Researcher: The target is a DUF7674 domain-containing protein from Bacteroidota.

Target sequence: MKNKIYDIPKAARYLAFRIPTIKTEILKLSAMRNFAAILQSIINYQHEILSGHKVEQLKVSIQAIGRIYVKGNTHIRYLIRNLYLRAQAFYADRCTNTEWILIQSYVPQKIKLISINLNK

Starting nanobody, numbered sequentially: QVQLQESGGGLVQAGGSLRLSCAASGGTSNIGAMAWFRQAPGKAREFAAGIGKYLGTTDYEDSVKGRFTISRDNAKNTMYLQMNSLKPEDTAVYYCAAPGIFSSYRDYSEDKFDYWGKGTQVTVSS

Modeller: All structures and effects here come from computational prediction, not measurement.

Researcher: Binder G56, in CDR2, makes a backbone hydrogen bond to target E48, and Y105, in CDR3, rests against target S51. Does G56A/Y105L weaken or strengthen the grip?

Modeller: It is predicted to weaken it. A56 loses the bond, L105 only grazes S51, and binder R106 loses its hydrogen bond there. Leucine may cover this helix less well than a ring.

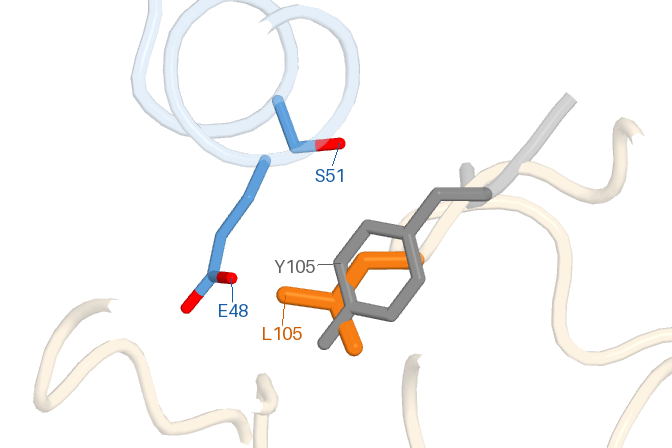
Y105L near target E48 and S51, with the old side chain gray, the new orange and target residues blue. The close-ups each come from a single predicted structure, whose polar contacts are dashed; only those that persist from model to model count as bonds in the text.

Researcher: Binder S29, in CDR1, grazes target E25 and S41. L55, in CDR2, contacts target I49 and backbone-bonds to E48. Is S29G/L55I likely to gain or lose affinity?

Modeller: Lose, by prediction. G29 makes no lasting contact. I55 keeps leucine's contacts, but the pose shifts and binder I101 and F102 lose packing. Isoleucine's branching near the backbone may nudge the loop.

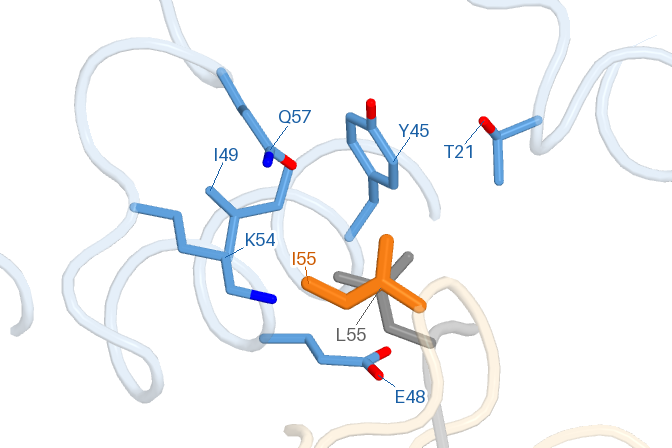
L55I beside target Y45, E48 and I49.

Researcher: Binder F102, in CDR3, lies against target L83, R86 and A87. Does L55H/F102L, which also replaces the leucine on target I49, outperform the template?

Modeller: No, it is predicted to underperform badly, with no reliable pose. Polar histidine may suit I49 poorly, though F102L could contribute.

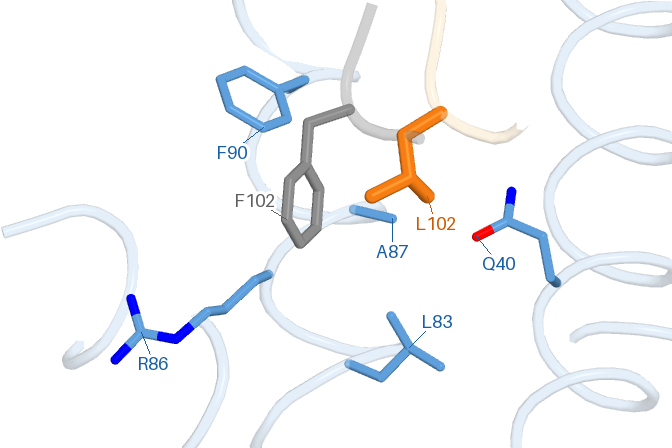
F102L among target L83, R86 and A87.

Researcher: Binder Y54, in CDR2, nestles among target I22, E25, N44 and Y45, hydrogen-bonding to E25 and, through its backbone, E48. I101, in CDR3, touches target Q40. Does Y54F/I101L bind less or more avidly?

Modeller: Less avidly, in the model. Both keep their packing, but F54 lacks the hydroxyl for E25, and binder D107 loses its salt bridge to target R94. Which loss matters is unclear.

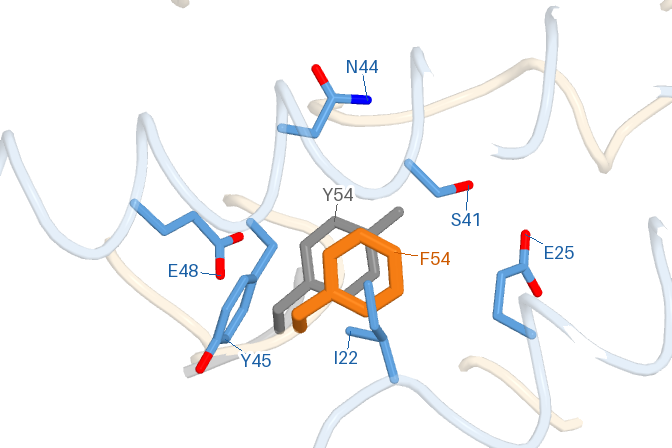
Y54F among target I22, E25, N44 and Y45.

Researcher: Binder G52, in CDR2, skims target E48. Does G52H/Y54K, which also replaces the ring by target Y45, make the binder stickier?

Modeller: No, far less sticky by prediction, with no dependable pose. Lysine probably cannot replace the ring's broad surface, and histidine may crowd the loop.

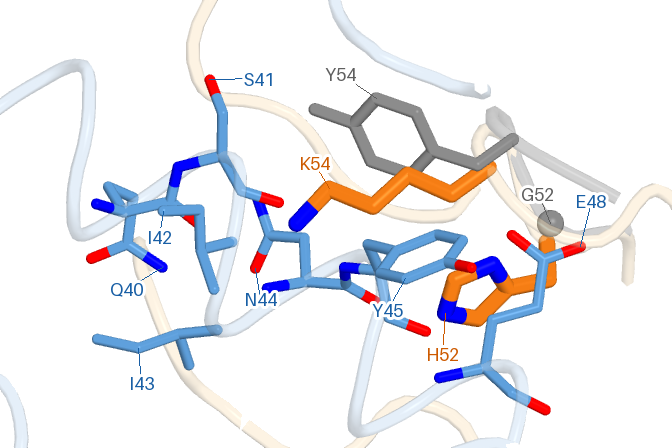
G52H/Y54K overlaid on the template's pose, near target N44, Y45 and E48.

Researcher: Binder N30, in CDR1, brushes target A37, Q40 and N44. Is N30Y/Y54K, again replacing that ring, worth it?

Modeller: Probably not; predicted binding falls sharply and the pose is uncertain. Y54K is common to both variants, suggesting that this site prefers a ring to a positive charge, despite the nearby glutamates.

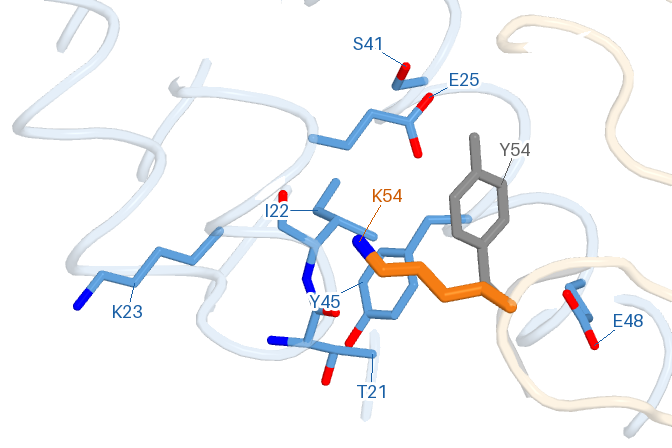
Y54K overlaid on the template's pose, near target I22, E25 and Y45.

Researcher: Binder S29 has only glancing contacts, while F102 sits on target L83, R86 and A87. Does S29Y/F102I weaken or strengthen the grip?

Modeller: Neither; the predicted grip is essentially unchanged, so the template stays. Y29 reaches target L29 and A37 and hydrogen-bonds to N34. I102 trades its packing for a backbone bond to target H47, and binder G56 loses its bond. Gains and losses may cancel.

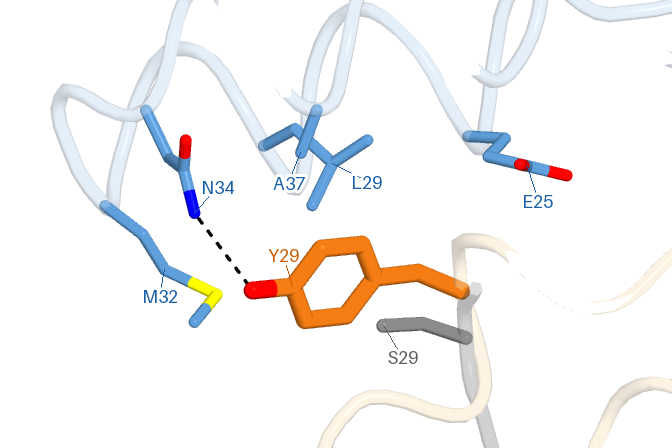
S29Y beside target L29, N34 and A37.

Researcher: Binder K53, in CDR2, forms a salt bridge with target E25 and backbone-bonds to E48, next to L55 on target I49. Is K53Y/L55R likely to gain or lose affinity?

Modeller: A large loss is expected, and no convincing pose emerges. Removing the charge partner of E25 and putting a charge against hydrophobic I49 could both hurt.

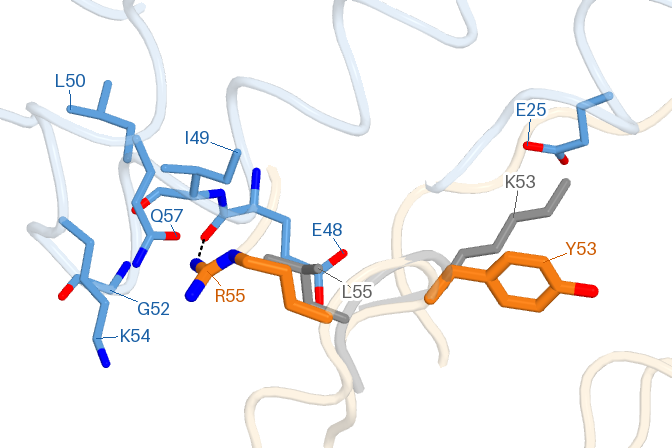
K53Y/L55R near target E25, E48 and I49.

Researcher: In binder CDR3, S104 hydrogen-bonds to target R94, and D111 has no lasting contact. Does S104G/D111S outperform the template?

Modeller: Yes, by prediction, and it becomes the template. G104 backbone-bonds to target N44, while S111 stays out of contact. Binder Y105 gains target L50 and R94, though G56, I101 and R106 each lose a contact. Glycine may let the loop settle against the helix, but neither substitution appears alone.

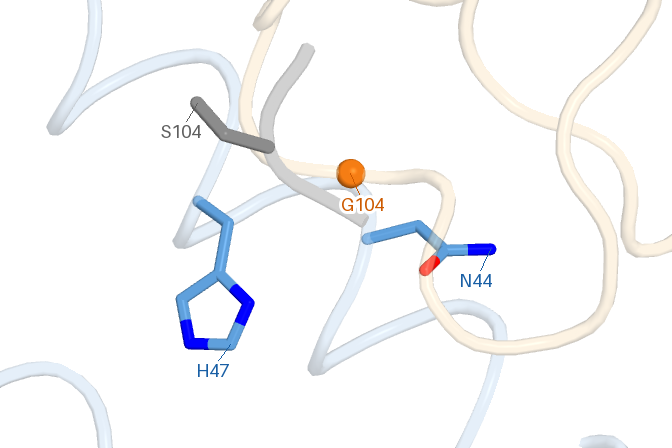
S104G near target N44 and H47, with the old binder overlaid on the new pose.

Researcher: Binder Y54 now packs against target E48 too, and F113, in CDR3, has no stable contact. Does Y54W/F113M bind less or more avidly?

Modeller: More avidly, in the model, so both substitutions carry forward. W54 covers target I22, E25 and Y45 and keeps the backbone bond to E48, without tyrosine's bond to E25. M113 stays out of contact. Binder S29 gains target A37, Q40 and N44, while G104 and Y105 lose their recent gains. The larger ring may fit better, although M113 could act indirectly.

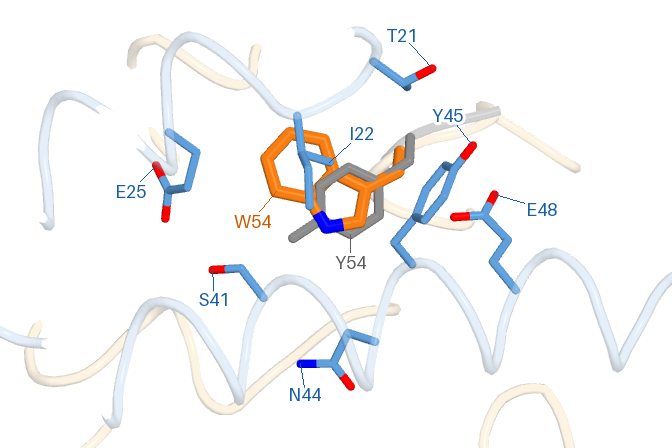
Y54W among target I22, E25, Y45 and E48.

Researcher: Binder W54 occupies that site, and Y105 now lies along target H47, E48 and S51, hydrogen-bonding to E48. Does W54R/Y105D make the binder stickier?

Modeller: No, predicted stickiness drops steeply, leaving no reliable pose. Both rings are gone, and aspartate may be repelled by E48.

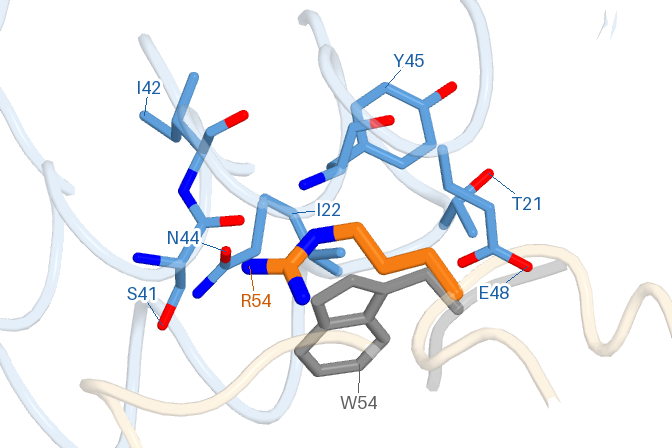
W54R overlaid on the template's pose, near target I22, Y45 and E48.

Researcher: Binder N30 brushes target Q40 and N44. T57, in CDR2, hydrogen-bonds to target E48 through backbone and side chain, and R106, in CDR3, touches target S51. Is N30S/T57V/R106A worth it?

Modeller: Probably not; a large fall in binding is predicted. S30 loses contact, V57 merely touches E48, A106 meets target F90, and binder S29 trades its recent contacts for target E25. Valine's lack of a hydroxyl may matter, but the substitutions cannot be separated.

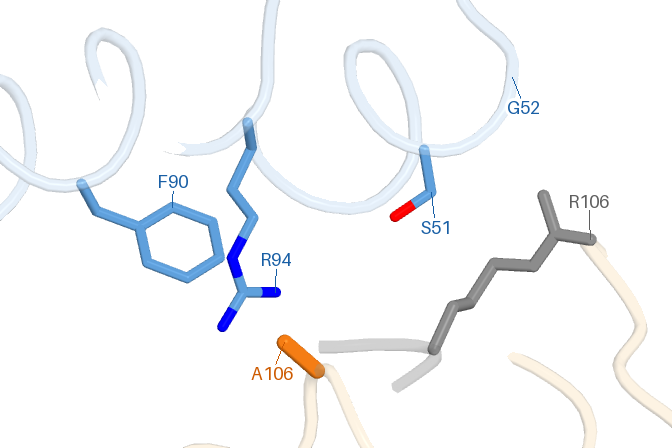
R106A near target S51, F90 and R94.

Researcher: Binder I31, in CDR1, grazes target N44, and K53 still pairs with target E25. Does I31R/K53H weaken or strengthen the grip?

Modeller: The modelled grip weakens greatly, with no trustworthy pose. Histidine is shorter than lysine and mostly neutral, so it probably partners E25 poorly. R31 may also crowd the interface.

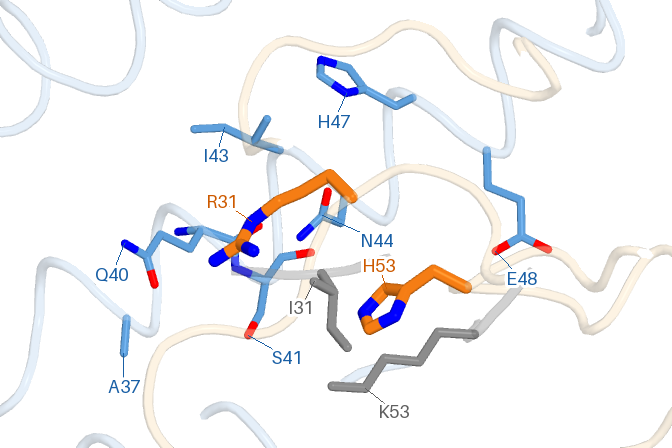
I31R/K53H overlaid on the template's pose, near target Q40, N44 and E48.

Researcher: Is K53R/T57P, replacing the binder's salt-bridging lysine and the threonine bonded to target E48, likely to gain or lose affinity?

Modeller: Lose, by prediction. R53 keeps the salt bridge with target E25, but P57 only touches E48, and CDR1 and CDR3 contacts rearrange. Proline has neither a backbone NH nor a hydroxyl, making it the likelier cause.

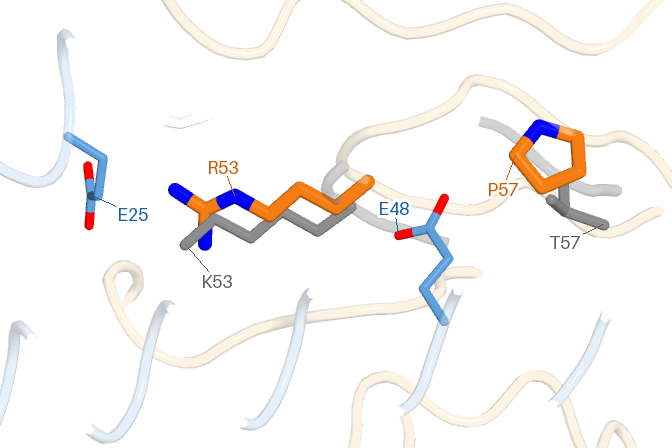
K53R/T57P beside target E25 and E48.

Researcher: Binder G52 still skims target E48, and L55 still covers target I49. Does G52D/L55Y outperform the template?

Modeller: No, it is expected to fare far worse, without a dependable pose. Aspartate would put like charge beside E48, and tyrosine may fit leucine's place poorly.

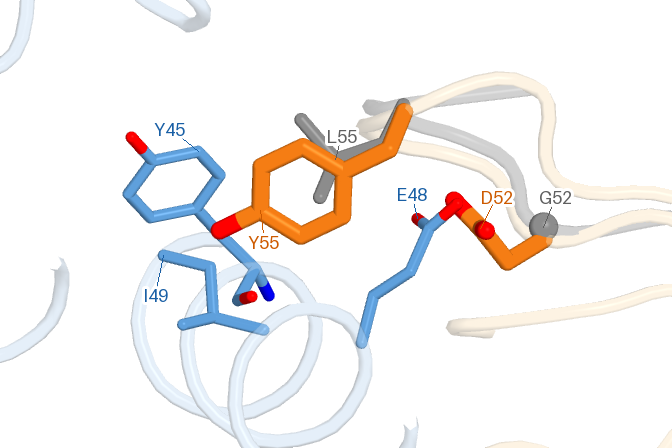
G52D/L55Y overlaid on the template's pose, near target Y45, E48 and I49.

Researcher: Binder A33, in CDR1, has no lasting contact. I101 touches target Q40 and I43, and F102 touches target R86 and A87. Does A33P/I101G/F102Y bind less or more avidly?

Modeller: More avidly, by prediction, making it the template. The pose shifts, and Y102 takes over Q40, with P33 and G101 out of contact. Binder S103 hydrogen-bonds to target H47 and Y105 regains target L50 and R94, while S29 loses its contacts. Glycine may let CDR3 reseat, but no single substitution can be credited.

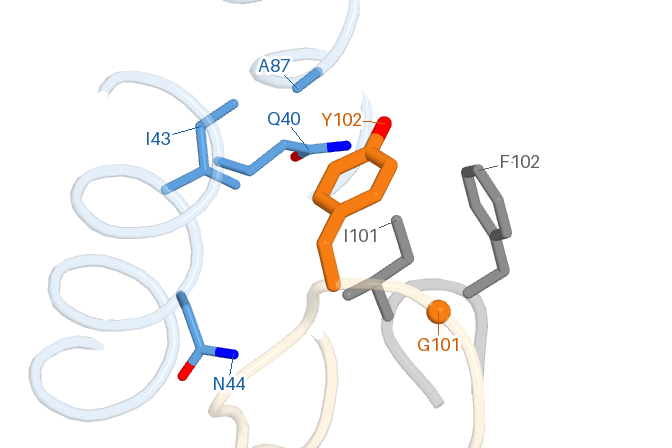
I101G/F102Y near target Q40, I43 and A87, with the old binder overlaid on the new pose.

Researcher: Which design is best overall?

Modeller: This last one, carrying A33P/Y54W/I101G/F102Y/S104G/D111S/F113M. Its predicted binding is far better than the start's, with moderate confidence in the interface.

Final sequence: QVQLQESGGGLVQAGGSLRLSCAASGGTSNIGPMAWFRQAPGKAREFAAGIGKWLGTTDYEDSVKGRFTISRDNAKNTMYLQMNSLKPEDTAVYYCAAPGGYSGYRDYSESKMDYWGKGTQVTVSS

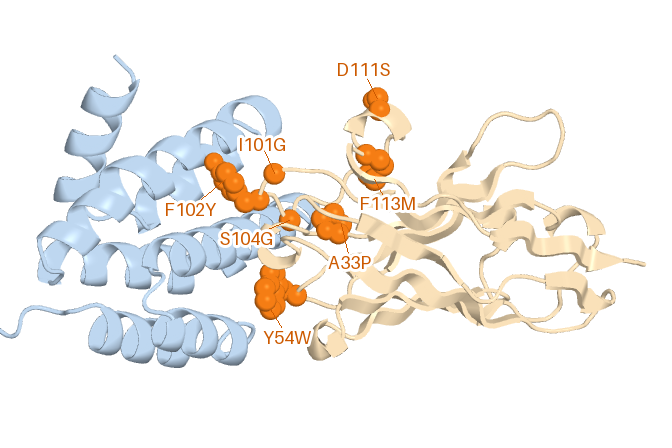
The final complex, with the target pale blue, the binder pale orange and substituted side chains as orange spheres.

Researcher: What does this target want from a binder?

Modeller: The predictions favor two loops gripping the target helix from Q40 to S51. In CDR2, the backbone of binder 53 to 55 hydrogen-bonds to target E48. Position 54 suits a large aromatic against target I22, E25 and Y45, and 55 suits leucine against I49. Lysine at 53 and threonine at 57 seem worth keeping, although their side-chain bonds do not persist in the final model.

In CDR3, the favored design has glycines at 101 and 104, the latter bonding to target N44. Binder Y102 covers target Q40, S103 and R106 hydrogen-bond to target H47 and S51 respectively, and Y105 spreads across target H47, L50, S51, F90 and R94. Binder K112 remains near target R94, a possible repulsion.

The predictions disfavor replacing G52, L55 or Y105, a positive charge at 54, a ring at 53, and valine or proline at 57, though each was seen only alongside other substitutions.